# Minibinder swaps against Prp

The target is the ribosomal processing cysteine protease Prp from Synergistales.

Target sequence: MTEVLLGIRKGQTRFIEINGHAGFAEKGEDIICAGISAVIQSLEIGLTEVLGHSDVKIRKDPEGGFMSVGLYGPEEKCAAVLMETAAQSLRAIAKSYPSYVRITEVDYNEVF

Starting binder: ESAYQRLGRYLAPYLPEDDDEDAQFFRLHFIAKHKNFIEEVEASGEYDFEDEEDVRRAAREFLERLKRDSPAYARRYLEGVDFDQ

A model of the two together, with the target as the first chain:
């Protein structure tokens, strides 16, 4: 099961995390993993290479299976579009493959 | 009081108090894992959330899973934390 976390602030996706995708490539899960990897890697390229956006924090586990992308600067339209495109792409994958992908949405204002 | 709230009371001390973006992202991750853990254990019936010892046992299992499953955050925010009581 791949877990996707979407962090929402004021109706905007500001944080995306993918966890577990490197450890599930068996018996057809590798196609779903490849799709998820393409989405998140495209987001990274769009933010860091195409836009040159400096207010992004990217985390990767050296062993794989974990990656997160967070925006922490002021709102910027191009970065927001890239984040929302990635989030909607992940939602579509999870809708198509609900036994392989779980999405959890968390608002920044949530408390215990 | 829900199982989510009961467990949350025991988990809250382990959230970082820092205001930086990394701490904020860790808190989002923590909350997401808390929600998913509750869904899992309520479906399985493994814990009685009216029993305080079961709530403490669930909290320990959650924190151990968090440390194992999120090594990037564990290296920053959970290093050296003893989850045993």
């Amino acid at each position: 099961m791949t877990e996707v976390l979407l962090g929402i602030r004021k109706g905007q996706t500001r944080f995306i995390e993918i966890n577990g995708h490197a450890g599930f490539a068996e018996k057809g899960e590798d196609i779903i993993c490849a799709g998820i990897s393409a989405v998140i890697q495209s987001l990274e390229i769009g933010l860091t290479e195409v836009l040159g956006h400096s207010d992004v924090k990217i985390r990767k586990d050296p062993e794989g299976g974990f990656m997160s992308v967070g925006l922490y600067g002021p709102e910027e339209k191009c970065a927001a579009v890239l984040m929302e495109t990635a989030a909607q792409s992940l939602r579509a994958i999870a809708k198509s493959y609900p036994s392989y992908v779980r999405i959890t949405e968390v608002d920044y204002n949530e408390v215990f | 009081e829900s199982a989510y709230q009961r467990l949350g009371r025991y988990l809250a001390p382990y959230l970082p108090e820092d205001d930086d973006e990394d701490a904020q992202f860790f808190r989002l991750h923590f909350i997401a894992k808390h929600k998913n853990f509750i869904e899992e254990v309520e479906a399985s019936g493994e814990y009685d959330f009216e029993d305080e010892e079961d709530v403490r046992r669930a909290a320990r299992e959650f924190l151990e899973r968090l440390k194992r499953d999120s090594p990037a955050y564990a290296r920053r925010y959970l290093e050296g934390v003893d989850f045993d009581q």

All structures and binding outcomes here come from computation, and none has been measured.

## Round 1: F30Y+I31V

The F30Y+I31V variant is predicted to engage the target more strongly than the starting binder, and becomes the baseline. Both helix 2 positions keep their partners, Y30 against target F112 and the smaller V31 against target V106. Binder R27 and L28 pick up target V111, while binder Y4 and H34 leave target F112. Neither swap can be credited alone.

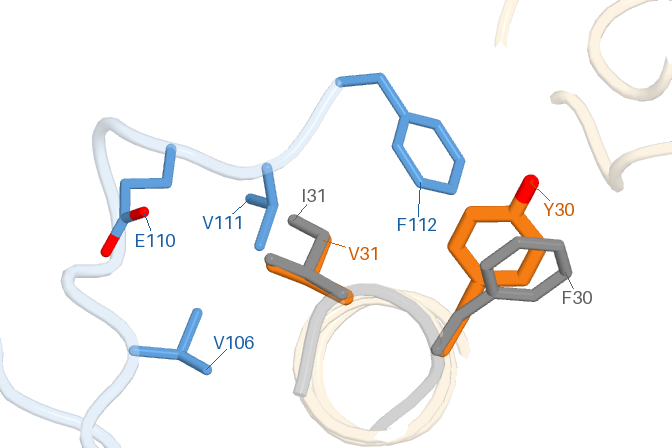
F30Y+I31V, with old side chains in gray, new ones in orange, and target V106, E110, V111 and F112 in blue. The close-ups each come from a single predicted structure, whose polar contacts are dashed; the text counts only contacts that most of the models share.

## Round 2: E21F+K33L

With E21F+K33L, predicted binding is sharply down, so the baseline stays. On helix 2, F21 still lies against target Y72, but leucine cannot replace the salt bridge from K33 to target E3. Binder L15 and Y30 also lose target F112, and binder Q24 loses target Y108. The missing charge pair may explain part of the drop.

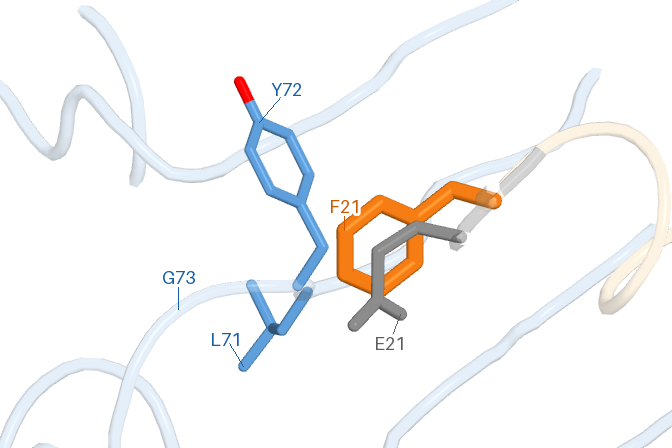
E21F beside target L71, Y72 and G73.

## Round 3: D22W+F25D

D22W+F25D wins on predicted affinity and becomes the baseline. The salt bridge to target R59 moves along helix 2 from D22 to D25, and W22 now rests against that arginine. Where F25 touched target F15 and G70, D25 keeps the former and hydrogen-bonds to target Y72. Binder R75 also gains a salt bridge with target D61. The swaps plausibly cooperate, offering the target's arginine both a ring and a countercharge.

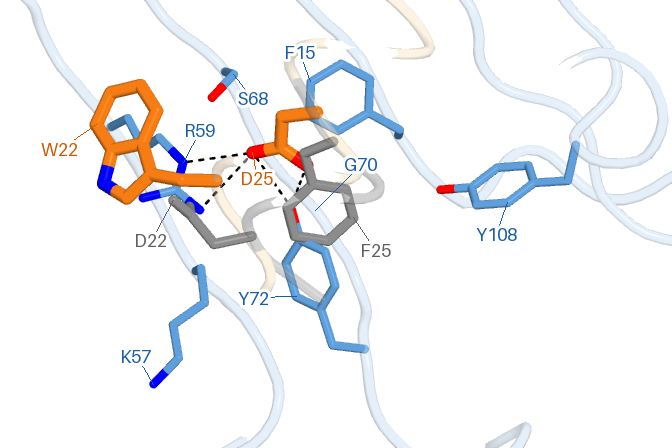
D22W+F25D with target F15, K57, R59 and Y72.

## Round 4: E21Y+D25M

E21Y+D25M is expected to make the binder far looser than the baseline, and is dropped. Binder E21 had contacted target K57 and Y72, and methionine cannot reproduce the salt bridge from D25 to target R59. The variant has no reliable placement on the target, so its new contacts are unknown.

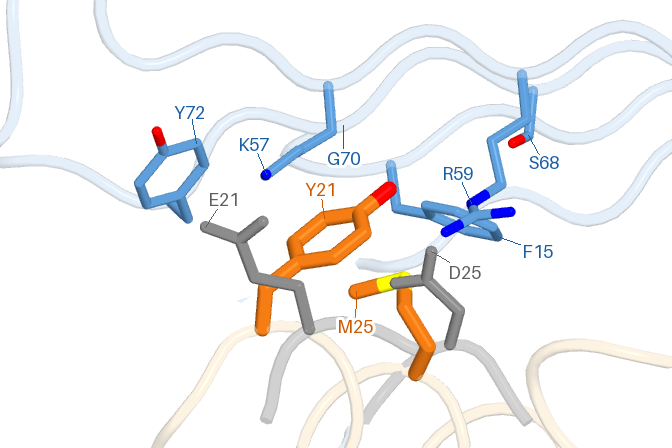
E21Y+D25M with target F15, K57, R59 and Y72.

## Round 5: D25H+Y73N

D25H+Y73N is predicted to lose heavily on binding, and the baseline stands. The swaps remove the acid facing target R59 and the helix 4 tyrosine that hydrogen-bonds to target E17 and leans on target F66. Disturbing both patches may be too much, but no trustworthy bound arrangement emerges to show which matters more.

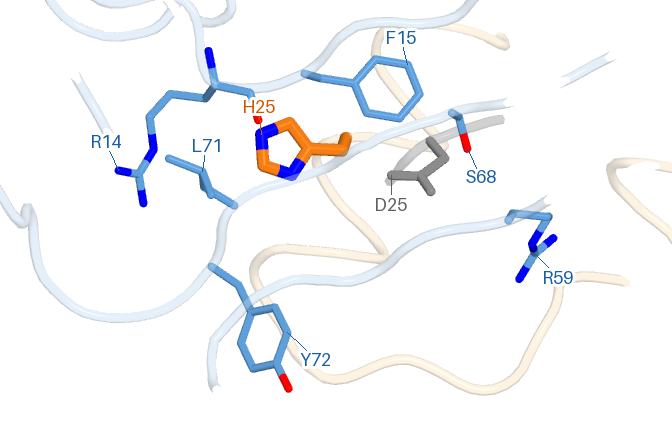
D25H near target F15, R59 and Y72.

## Round 6: A12R+E21P

The A12R+E21P variant is modelled to engage the target about as strongly as the baseline, and is not kept. On helix 1, R12 reaches target F112, where A12 had no lasting contact, and binder L15 and R27 join it. P21 keeps target Y72 but loses target K57. The changes may offset each other, or each may matter little.

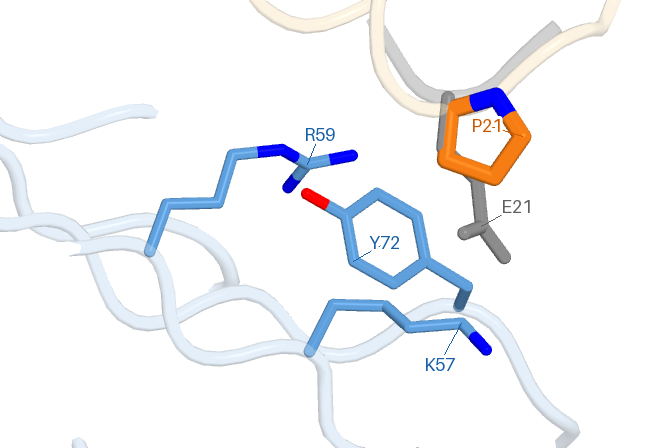
E21P beside target K57, R59 and Y72.

## Round 7: A12R+V31I

A12R+V31I leaves computed binding flat, so the baseline is unchanged. Binder R12 again meets target F112, as do binder L15 and Y30. The larger I31 adds target E110 and F112 to the valine's partners, target V106 and V111. More contact with the target's C-terminal tail does not by itself improve the prediction.

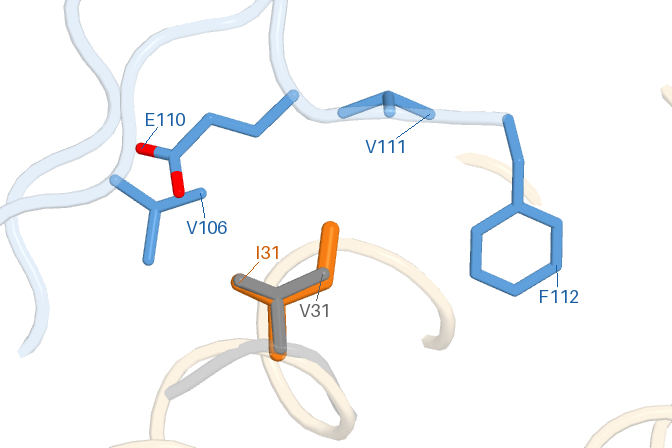
V31I among target V106, E110, V111 and F112.

## Round 8: P71E+A72K

P71E+A72K loses to the baseline on predicted affinity and is set aside. On helix 4, P71 only grazed target D61, and E71 finds no stable partner. K72 stays on target F66 as the alanine did, but binder Y73 loses that ring, and binder R75 loses its salt bridge to target D61. An acid near an acidic patch and a long side chain replacing a small one could each unsettle this helix.

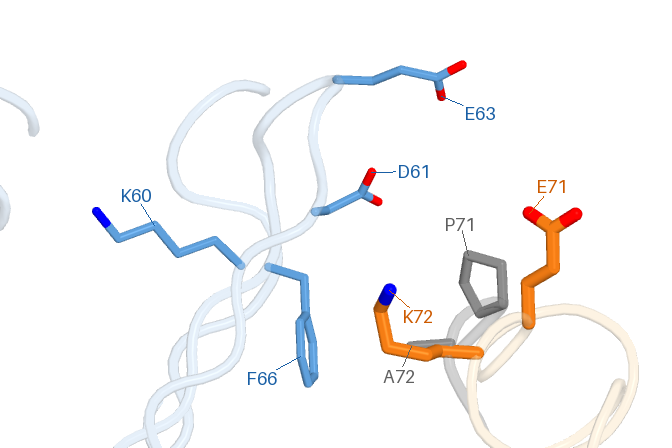
P71E+A72K with target K60, D61, E63 and F66.

## Round 9: E21Q+D25F

E21Q+D25F yields a far looser binder in the prediction, and the baseline holds. The acids facing target K57 and R59 are both gone, and the variant cannot be placed with confidence. The starting binder accommodated F25, but alongside D22. With W22 present, a ring here may crowd the site or leave target R59 without a countercharge.

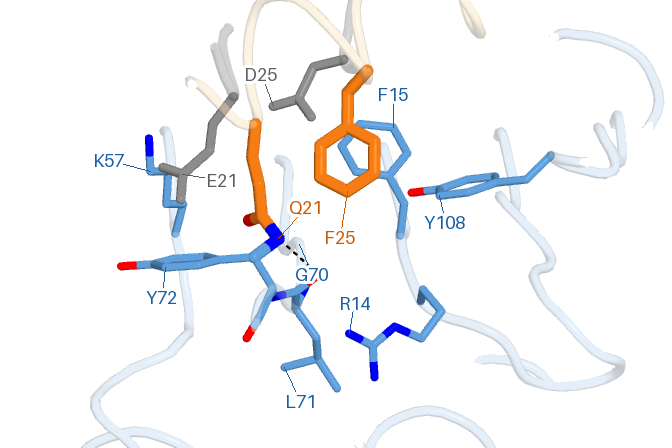
E21Q+D25F near target F15, K57 and Y72.

## Round 10: A12R+Y30F

A12R+Y30F is predicted to win on binding and becomes the baseline. Neither A12 nor Y30 held a steady contact, whereas R12 and F30 both press against target F112, and R12 hydrogen-bonds to its backbone. Binder Y4 and L15 close around the same ring, while binder R27, L28 and V31 release target V111. Since A12R only tied in its earlier pairings, the gain may need the less polar F30, though neither swap is tested alone.

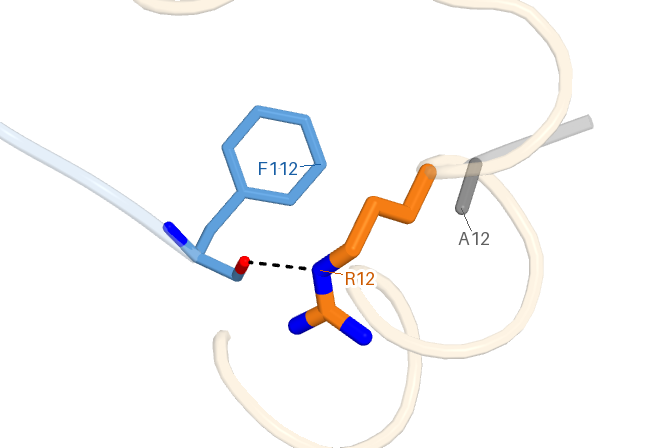
A12R beside target F112.

## Round 11: Y4K+Y73L

The Y4K+Y73L variant is computed to engage the target much less strongly than the baseline, and is discarded. On helix 1, K4 only brushes target F112, which the tyrosine had rested against. L73 retains target F66 but has no hydroxyl to offer target E17, and binder A72 slips off target F66. Either lost tyrosine could account for the drop.

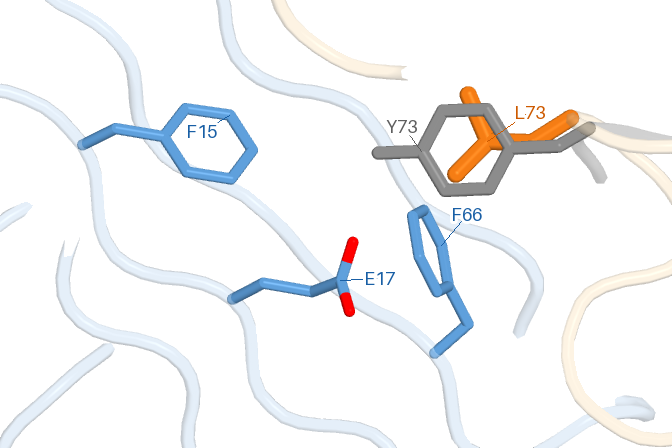
Y73L with target F15, E17 and F66.

## Round 12: D25L+Y73L

With D25L+Y73L, predicted binding falls far below the baseline, which stays. Leucines cannot supply the polar links from binder D25 to target R59 and Y72, or from binder Y73 to target E17. That loss is a plausible cause, although the modelled complex is too uncertain to show new contacts.

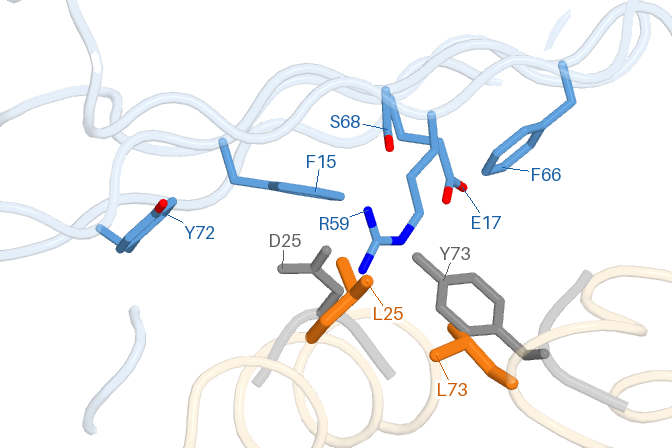
D25L+Y73L with target F15, E17, R59, F66 and Y72.

## Round 13: L11A+N36T

L11A+N36T ties with the baseline on predicted affinity and is not carried forward. On helix 1, A11 gives up the leucine's marginal contact with target F112. On helix 2, T36 sits against target T104 in place of the asparagine's hydrogen bond. Binder Y4, R12 and H34 lose interactions with target F112 as binder R27 and L28 regain target V111, perhaps in compensation.

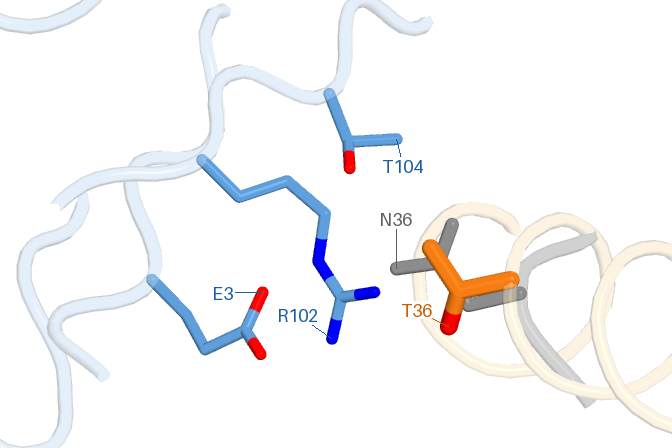
N36T near target E3, R102 and T104.

## Round 14: L11A+D25N

L11A+D25N is expected to make the binder neither tighter nor looser, and the baseline remains. A11 again has no steady partner. N25 loses the salt bridge to target R59 but keeps target F15 and the hydrogen bond to target Y72, while binder W22 gains target F66. This suggests that compact shape and hydrogen bonding matter more than charge at position 25.

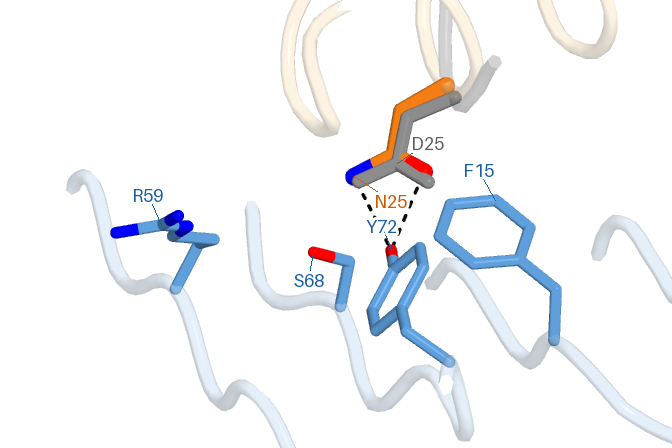
D25N with target F15, R59, S68 and Y72.

## Round 15: L28K+F30N

L28K+F30N is predicted to lose on binding by a wide margin, and is dropped. Binder L28 had nestled among target F15, V106 and Y108, with binder F30 against target F112. No dependable pose is found for the variant. Burying a charge and an amide against these hydrophobic surfaces is probably costly.

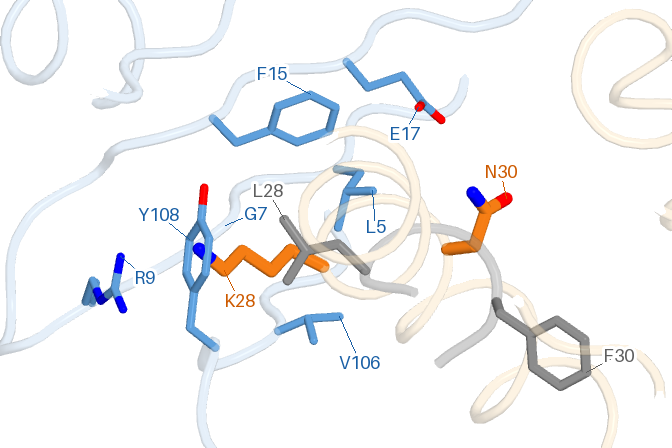
L28K+F30N laid onto the earlier design's pose, with target L5, F15, V106 and Y108.

## Round 16: Y4H+H29F

The Y4H+H29F variant is modelled to engage the target far more weakly than the baseline, and is not kept. On helix 2, H29 hydrogen-bonded to target E17, whereas F29 has no side-chain donor and merely skims target L5, E17 and N19. H4 loses the tyrosine's contact with target F112, and binder R12 loses its hydrogen bond there. Both sites may contribute.

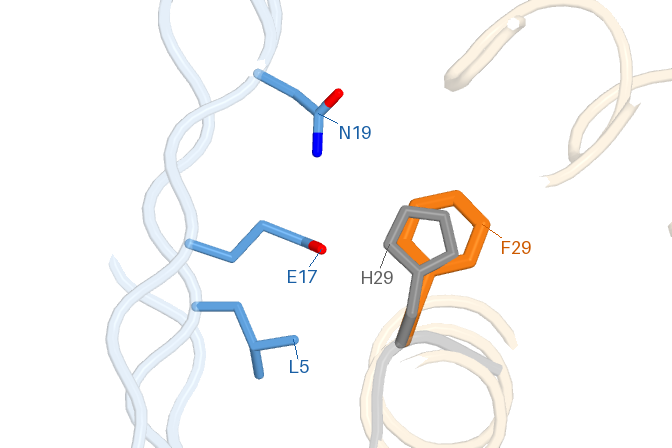
H29F beside target L5, E17 and N19.

## Round 17: E21Q+H29S

E21Q+H29S sends predicted binding steeply down, leaving the baseline in place. Q21 keeps target Y72 but loses the salt bridge to target K57. S29 still hydrogen-bonds to target E17 but lacks the histidine's packing, so that bond alone may not suffice. Binder Y4, R12 and F30 also lose interactions with target F112, which leaves the cause uncertain.

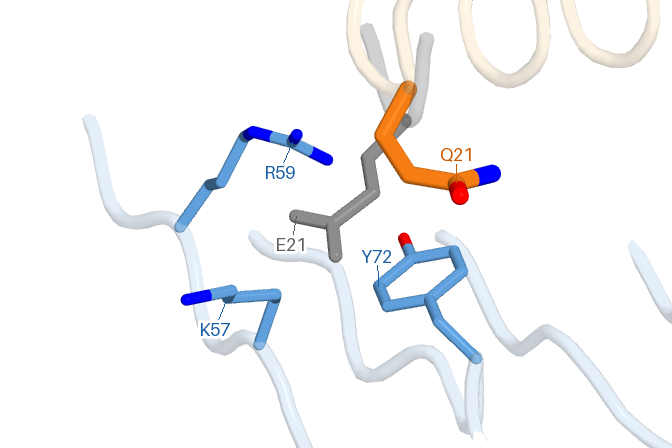
E21Q beside target K57, R59 and Y72.

## The best design

The round 10 design is the best overall, with far better predicted binding than the start. It carries A12R+D22W+F25D+I31V, position 30 having returned to phenylalanine.

Final binder: ESAYQRLGRYLRPYLPEDDDEWAQDFRLHFVAKHKNFIEEVEASGEYDFEDEEDVRRAAREFLERLKRDSPAYARRYLEGVDFDQ

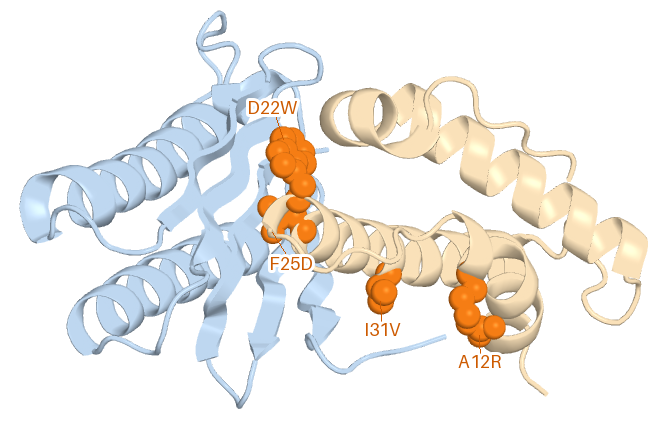
The final complex, with the target in pale blue, the binder in pale orange and side chains that differ from the start as orange spheres.

## What this target wants

The predictions favor an interface carried by binder helix 2. Its hydrophobic L28, V31 and A32 cover target L5, F15, V106 and Y108, while its E21, K33 and K35 pair with target K57, E3 and E110. Binder position 25 does best with a compact hydrogen-bonding residue, aspartate or asparagine, alongside W22 on target R59.

Two further patches complete the site. Target F112 suits a pocket of binder Y4, L15, F30 and H34, with binder R12 bonding to its backbone. Target E17 suits rings that both pack and hydrogen-bond, as binder H29 and Y73 do.

Because the swaps come in pairs, cautions about single positions are inferences. On the binder, the predictions disfavor bulky or nonpolar residues at 25 next to W22, charged or small polar residues at 28 and 30, replacing Y4, H29 or Y73, and the pairs E21F+K33L and P71E+A72K. They are more forgiving of alanine at 11, isoleucine at 31 and threonine at 36.